Q: The target is OGG1, an N-glycosylase/DNA lyase from Arabidopsis thaliana: MKRPRPTSQPSISSTVKPPLSPPVTPILKQKLHRTGTPKWFPLKLTHTELTLPLTFPTGQTFRWKKTGAIQYSGTIGPHLVSLRQRPGDDAVSYCVHCSTSPKSAELALLDFLNAEISLAELWSDFSKKDPRFGELARHLRGARVLRQDPLECLIQFLCSSNNNIARITKMVDFVSSLGLHLGDIDGFEFHQFPSLDRLSRVSEEEFRKAGFGYRAKYITGTVNALQAKPGGGNEWLLSLRKVELQEAVAALCTLPGVGPKVAACIALFSLDQHSAIPVDTHVWQIATNYLLPDLAGAKLTPKLHGRVAEAFVSKYGEYAGWAQTLLFIAELPAQKTLLQSFSQPINKLDESAEVNETSCDTLKP

The starting binder is a nanobody: QVQLVESGGGLVQPGGSLRLSCAASGFTFSSYEMTWVRQAPGKGPEWIATIITAGDNMYDDSTEGRFTISRDNAKNTLYLQMTSLKPEDTALYYCARQGLSEPYDWESFDVRGPGTQVTVSS

Computed backbone of the complex, before any changes:
């Protein structure tokens, strides 16, 4: 007849506060408010401080979608927002589709945009240091560096290894779908980015079946490593905002799948490391063309990665990562074609004796 | 030498089908993720599909359900089966090899072929 009895007397350990676990209560306690017909408000950033096509579809984030001819939408924590830039408006406008409150959504949006940092002041300083930058800045205003959540940024850039933007975006859409659905805009689903705990419940096999290939092991390995961090993986990532860049990069490179380029992306786009330089093939070409011409034709190596980063910091100072971001955007196909039309010498002199008009290169890959 | 050569393109009517092939040589084909990309005149490159080494594939939304990527590792050949073709599918189609996961591999595609033209018109 011996049914197991529950232990009716707690041992001293069962009545003691959890020894070192933080509260694990689900965050679902905060109410989310959905707005069916949201109103648009001016964001206190002019078009010269923020230009949406020069900020969002440029490879620093893969979670924002073009949801209209002049509109981009995305999530920041529990907030689903849209931004738009009407021709002739001085300020970028925003609306909130879902949030814990409209005020918290606005504050989160301004923080995400690094709105306290004046692009005009940075561009002025860079232009004094490099006249070529000044010429680009006249034509490519408002290319901001975002301040993303570190976990969100990390996972996005783990997807980026040996990959193209379209495939990265589809992979990041899958990861996003693991989080809380916040709404649909223009046929796109928007989700709050999943928590570290939610990510830990997705197996390597599940990521592989979703088409992640070898990156599946990096994601699951990194999630496991973060969960093992004392005080929690999110706290560990946030602490890297308070250390020097070299220490932050070294710490990030201990994570599976994180090499120097991915670490620099995370540092620049989420950890307030404004001098971080994500060096890839395009940035290498920029560097050898303008900063380190003696290395033109050489292959990028880990040793040369550091030299490129030092060259950018020596040229542009503590915000060198912001300068590098504009130079990188200038090399994207859409912007490269536009810039060639401005940078070509237009010698439309009276042609009584002229033989040649300088041809413009109309397309470059 | 590493080489990719596409074939199987041509003129086809809307609603028709084509099967593209990509012959690979000079590397261990079965070890690499392989991708189809297309480029229409005056437009940028457009990712179509990627086949991984272990089965499941990823497709762009515009071609999912109509296009099927596959590979024959014994023949070192990548395929794209296209059905229900539309005029907007007209483009130069090329295959590409994804780089392997190395700490110092910075490029998304390290080898691609010259492409094969697909034209869909009535």
């Amino acid at each position: 007849m011996k049914r197991p009895r529950p232990t009716s007397q707690p041992s001293i350990s069962s009545t003691v506060k959890p020894p070192l676990s933080p509260p694990v209560t689900p965050i679902l306690k905060q109410k989310l408010h959905r707005t069916g017909t949201p109103k648009w408000f001016p964001l206190k950033l002019t078009h010269t401080e923020l230009t949406l096509p020069l900020t969002f579809p440029t490879g620093q984030t893969f979670r924002w979608k073009k949801t209209g001819a002049i509109q981009y939408s995305g999530t920041i924590g529990p907030h689903l927002v849209s931004l738009r830039q009407r021709p002739g408006d001085d300020a970028v406008s925003y609306c909130v589709h879902c949030s814990t409150s409209p005020k918290s959504a606005e504050l989160a949006l301004l923080d995400f945009l690094n709105a306290e940092i004046s692009l005009a002041e940075l561009w002025s300083d860079f232009s004094k240091k490099d006249p070529r930058f000044g010429e680009l800045a006249r034509h490519l205003r408002g290319a901001r560096v975002l301040r993303q959540d570190p976990l969100e940024c990390l996972i996005q850039f783990l997807c980026s290894s040996n990959n193209n933007i379209a495939r990265i975006t589809k992979m990041v859409d899958f990861v996003s779908s693991l989080g809380l659905h916040l709404g649909d805009i223009d046929g796109f689903e928007f989700h709050q980015f999943p928590s570290l705990d939610r990510l830990s419940r997705v197996s390597e096999e599940e990521f592989r079946k979703a088409g992640f290939g070898y990156r599946a092991k990096y994601i699951t390995g990194t999630v496991n490593a973060l969960q093992a961090k004392p005080g929690g993986g999110n706290e560990w990532l946030l602490s890297l905002r308070k250390v020097e860049l070299q220490e932050a990069v070294a710490a990030l490179c201990t994570l599976p799948g994180v090499g120097p380029k991915v670490a620099a992306c995370i540092a620049l786009f989420s950890l307030d490391q404004h001098s971080a330089i994500p060096v890839d093939t395009h940035v290498w070409q920029i560097a050898t063309n303008y900063l380190l011409p003696d290395l033109a034709g050489a292959k990028l190596t880990p040793k040369l990665h550091g030299r490129v980063a030092e060259a950018f910091v020596s040229k542009y100072g503590e915000y060198a990562g912001w300068a590098q971001t504009l130079l990188f955007i200038a090399e994207l196909p859409a912007q490269k074609t536009l810039l060639q039309s401005f940078s070509q010498p237009i010698n439309k002199l009276d042609e009584s004796a002229e033989v040649n008009e300088t041809s413009c290169d109309t397309l470059k890959p | 030498q590493v080489q990719l050569v596409e074939s199987g393109g041509g003129l086809v009517q809307p609603g028709g089908s084509l099967r593209l092939s990509c012959a690979a040589s000079g590397f261990t084909f079965s070890s690499y993720e392989m991708t189809w990309v297309r480029q229409a005149p005056g437009k940028g490159p457009e990712w179509i599909a990627t086949i991984i080494t272990a089965g499941d594939n990823m497709y762009d939304d515009s071609t999912e359900g109509r296009f099927t990527i596959s590979r024959d590792n014994a023949k070192n050949t990548l395929y794209l089966q296209m059905t229900s073709l539309k005029p907007e599918d007209t483009a130069l189609y090329y295959c590409a090899r994804q780089g392997l996961s190395e700490p110092y591999d910075w490029e998304s595609f390290d080898v691609r072929g010259p492409g094969t033209q697909v034209t869909v018109s009535s």

How does it sit on the target?

A: Every structure and outcome here is predicted rather than measured. Numbering runs sequentially along each chain, not by an antibody scheme.

The binder's E33, in CDR1, forms salt bridges with target R167 and R215, while framework D61 and E64 pair with target K170. Framework W47 and CDR2 residues T50 and M58 rest against the target helix carrying R167 and K170. CDR3 hydrogen-bonds to target loop residue N162 and reaches K261, D280 and P302.

Q: Is this binder improved by L100K in CDR3?

A: It appears not; predicted binding is about the same, so the start remains the running best. The pose shifts, but both residues hydrogen-bond to target N162 through their backbone, which may explain why the side chain matters little.

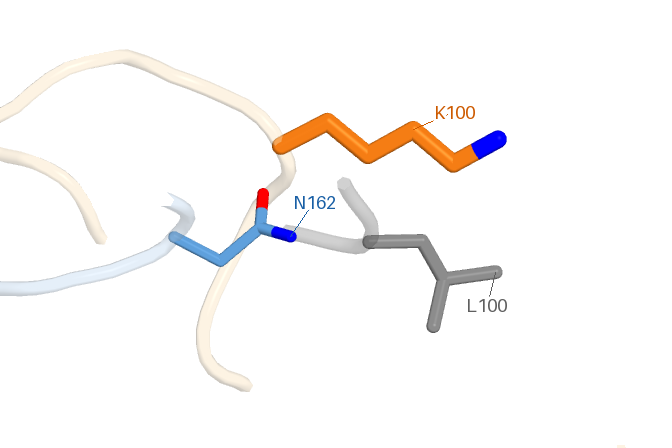
L100K beside target N162, with the old side chain gray, the new one orange and target residues blue. In every panel, a dashed line is a polar contact in that particular model; the text counts only contacts that most of the models share.

Q: How does the CDR2 mutant with T50E and I52K fare against the running best?

A: It fares far worse in prediction and is dropped. Binder T50 lies against target R167, and I52 grazes R167, R208, G211 and G213; the mutant cannot be placed reliably. Lysine may be repelled by those arginines, but neither edit is assessed alone.

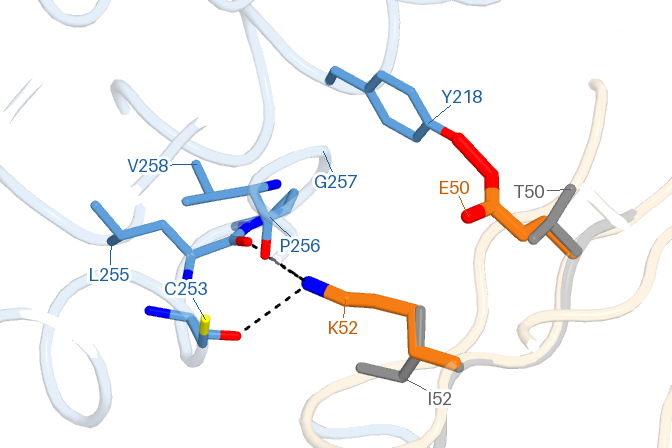
T50E and I52K, with the old binder overlaid on the new pose, near target Y218, C253 and P256.

Q: Can N57V in CDR2 with E102H in CDR3 be regarded as beneficial?

A: No, the pair is predicted to be detrimental and is not kept. Binder N57 has no stable contact and E102 only brushes target N162, yet the mutant lacks a dependable pose. Such sparse contacts do not explain the loss.

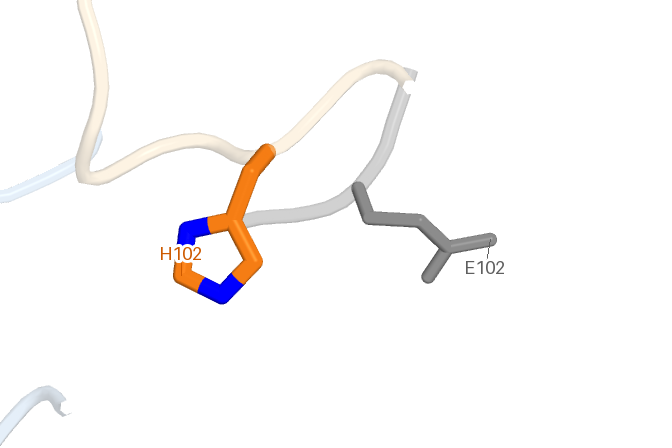
E102H, with no target residue close enough to draw.

Q: With N57T and the CDR3 edit P103F, is binding tightened or loosened?

A: Tightened, by the look of the prediction, and both edits enter the running best. Binder T57 now grazes target G211. Where proline only skims target P260, F103 rests against P302. An aromatic ring against proline is a plausible gain, though the credit cannot be divided between the edits.

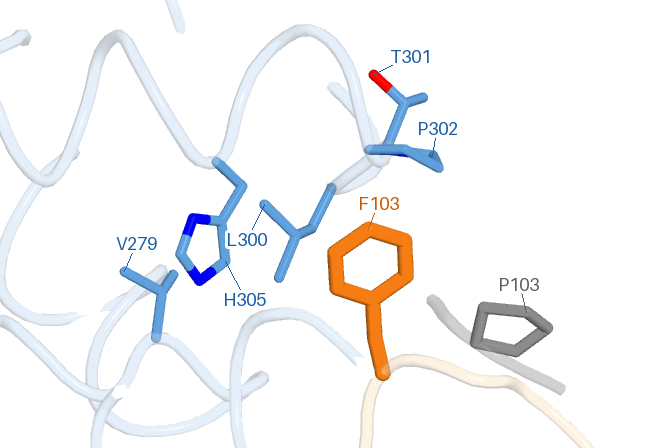
P103F, with the old binder overlaid on the new pose, near target L300, T301 and P302.

Q: Is the binder improved by G99D in CDR3?

A: It appears not; predicted binding worsens greatly, so glycine stays. G99 lightly touches target N162, and aspartate leaves no trustworthy pose. The loop may need glycine's flexibility or lack room for a charged side chain.

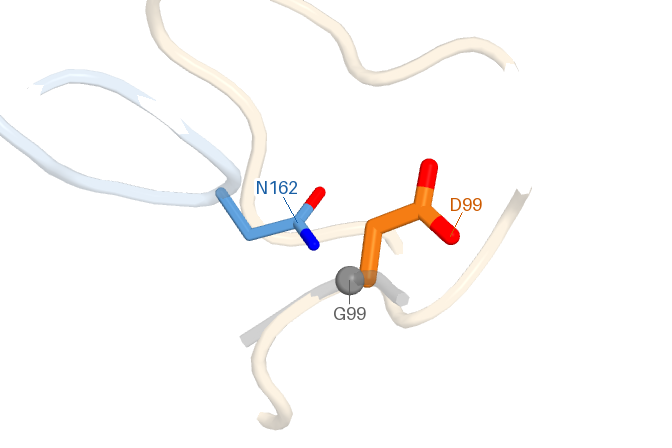
G99D beside target N162.

Q: How does the CDR2 mutant I52L fare?

A: About equally in prediction, so the running best stands. Isoleucine lies against target G213, whereas leucine meets G211 in a shifted pose. These equally sized hydrophobic residues seem to trade one contact on that loop for another.

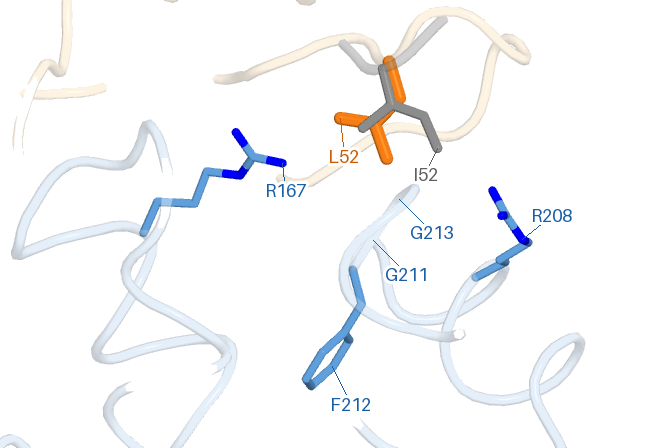
I52L among target R167, R208, G211, F212 and G213.

Q: Can Y104I in CDR3 be regarded as beneficial?

A: No, it is predicted to be highly detrimental and is discarded. In the running best, Y104 only brushes target N162 and K261; with isoleucine, the binder's placement becomes uncertain. Those light contacts hardly explain it, though branching near the backbone may disturb the loop.

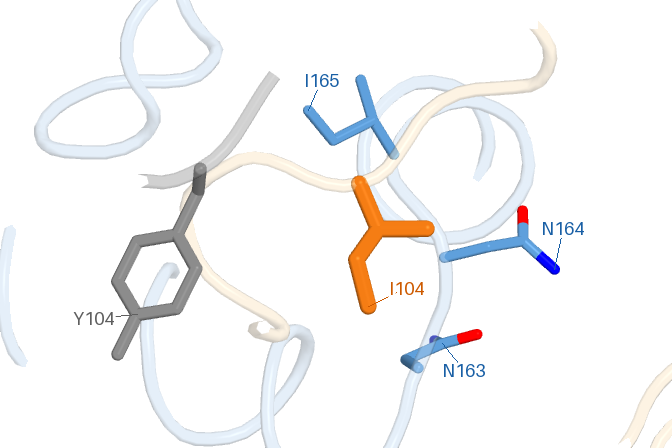
Y104I, with the old binder overlaid on the new pose, near target N163, N164 and I165.

Q: With I52V, is binding tightened or loosened?

A: Greatly tightened, by the prediction, and the edit joins the running best. Valine meets target G213 just as isoleucine does, so the contacts leave the gain unexplained. Being one carbon smaller than isoleucine or leucine, it may fit that loop more comfortably.

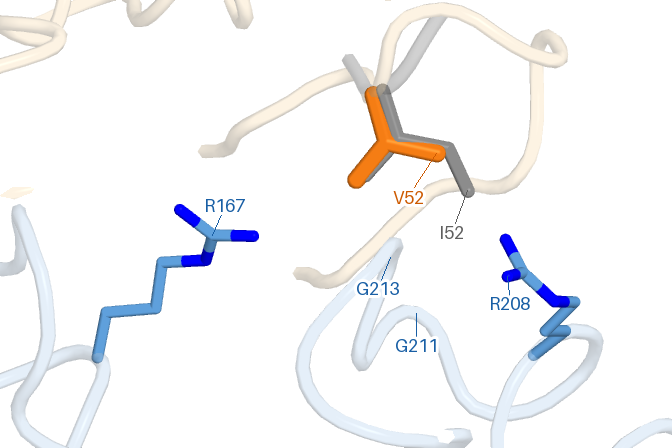
I52V among target R167, R208, G211 and G213.

Q: Is the binder improved by Y104A?

A: It appears not; predicted binding hardly changes, and the edit is left out. In the current running best, Y104 leans on target S161. Alanine only grazes target N162 and T281 in a shifted pose, suggesting that the ring is dispensable.

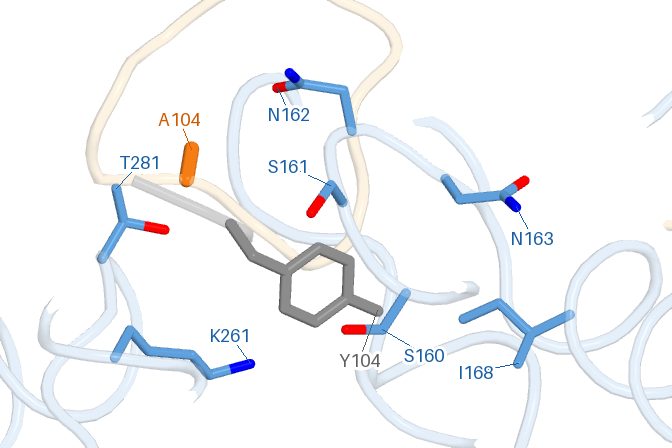
Y104A near target S161, N162, K261 and T281.

Q: How does the Y104N mutant fare?

A: It fares better in prediction and becomes the running best. Asparagine keeps the contact with target S161 and adds a backbone hydrogen bond to K261. Binder F103 also gains target D280, and binder E107 engages N164 and I165. A compact polar residue may settle CDR3 better than tyrosine, alanine or isoleucine, although Y104I comes from an earlier parent.

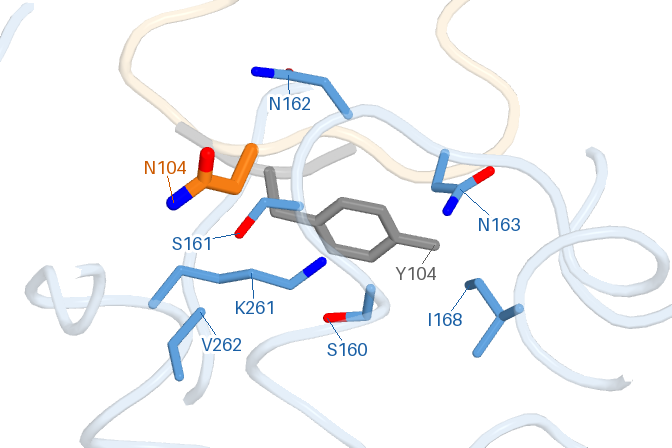
Y104N near target S161, N162, K261 and V262.

Q: Can V52Q with the CDR3 edit W106Q be regarded as beneficial?

A: No, the pair is predicted to be very detrimental and is dropped. Binder Q52 retains target G213 and hydrogen-bonds to the G211 backbone. Binder Q106 trades tryptophan's contact with target F328 for K261 and D280, and the pose moves. The new polar contacts may not repay the lost hydrophobic ones, but either edit could be responsible.

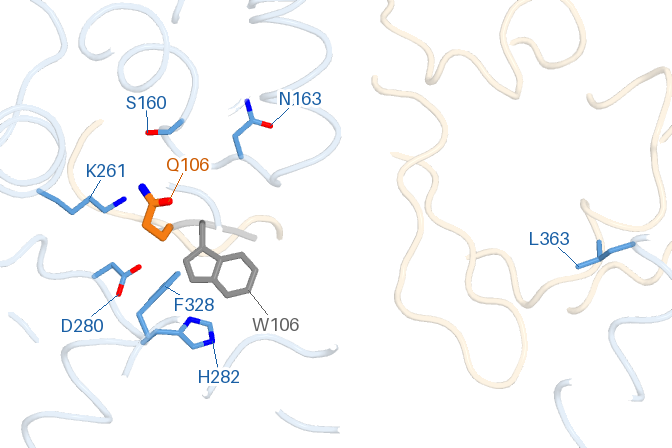
W106Q near target K261, D280, H282 and F328.

Q: With Y59D in CDR2 and E102M in CDR3, is binding tightened or loosened?

A: Greatly loosened, as modelled, so neither is kept. Binder D59 preserves tyrosine's backbone hydrogen bond to target K170 and adds salt bridges to R3 and K170. Binder residue 102 leaves target P302 for Y218 and G257. The pose shifts and binder W47 loses target K170, so the rearrangement may cost more than the salt bridges supply.

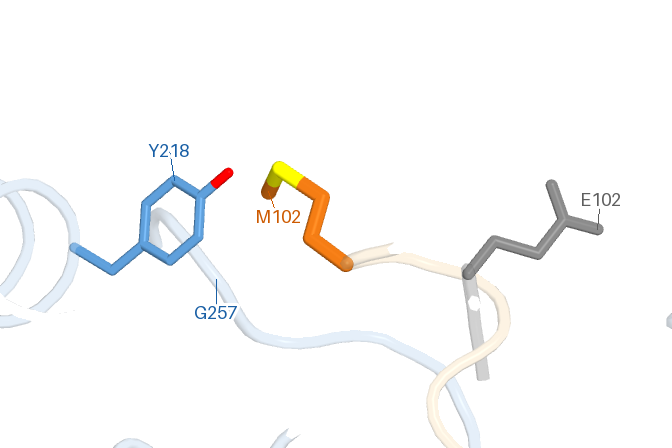
E102M, with the old binder overlaid on the new pose, near target Y218 and G257.

Q: Is the binder improved by E33T in CDR1 with T50W in CDR2?

A: It appears not; predicted binding worsens sharply, and the running best stands. Binder E33 pairs with target R167 and R215, and T50 touches R167; the mutant has no convincing pose. Lost charge pairing, tryptophan's bulk or both could be the cause.

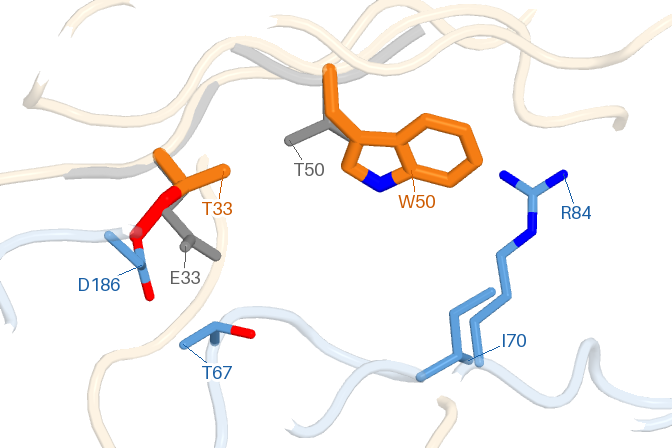
E33T and T50W, with the old binder overlaid on the new pose, near target T67, I70, R84 and D186.

Q: How does the CDR2 mutant D56Y fare?

A: It fares worse in prediction, so aspartate stays. Both residues lie against target R208 and K209, and tyrosine also reaches P10. A negative charge probably suits that basic pair better. Elsewhere, binder M58 loses target F212 and binder F103 loses D280.

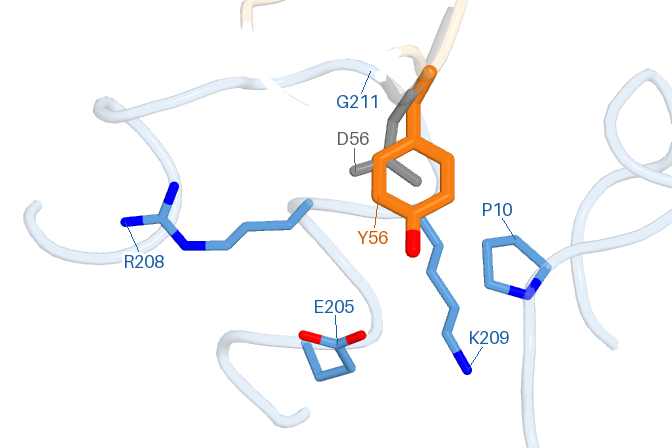
D56Y near target P10, R208 and K209.

Q: Which design comes out best overall?

A: The one carrying I52V, N57T, P103F and Y104N, predicted to bind far better than the start, with a confidently modelled interface: QVQLVESGGGLVQPGGSLRLSCAASGFTFSSYEMTWVRQAPGKGPEWIATIVTAGDTMYDDSTEGRFTISRDNAKNTLYLQMTSLKPEDTALYYCARQGLSEFNDWESFDVRGPGTQVTVSS

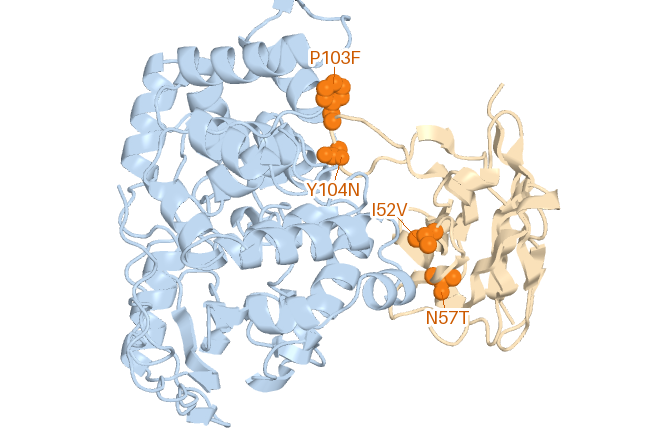
The whole final complex, with the target pale blue, the binder pale orange and side chains that differ from the start as orange spheres.

Q: What does this target want from a binder?

A: The predictions favor acidic binder residues facing its basic helices: E33 at target R167 and R215, D56 at R208 and K209, and D61 and E64 at K170. Binder W47, T50 and M58 cover the helix bearing R167, while a small hydrophobic valine at 52 suits target G213. Of these, only positions 52 and 56 are varied alone.

In CDR3, they favor glycine at 99, compact polar asparagine at 104 and hydrogen bonds to the target loop around N162. Aromatic F103 and W106 meet target P302 and F328 respectively, though their support comes from paired edits.

They argue against aspartate at binder position 99, isoleucine at 104 and tyrosine at 56, and more tentatively against long polar residues at 52, bulk at 50 or losing the acid at 33. Added salt bridges and hydrogen bonds do not ensure better predicted binding when existing contacts are displaced.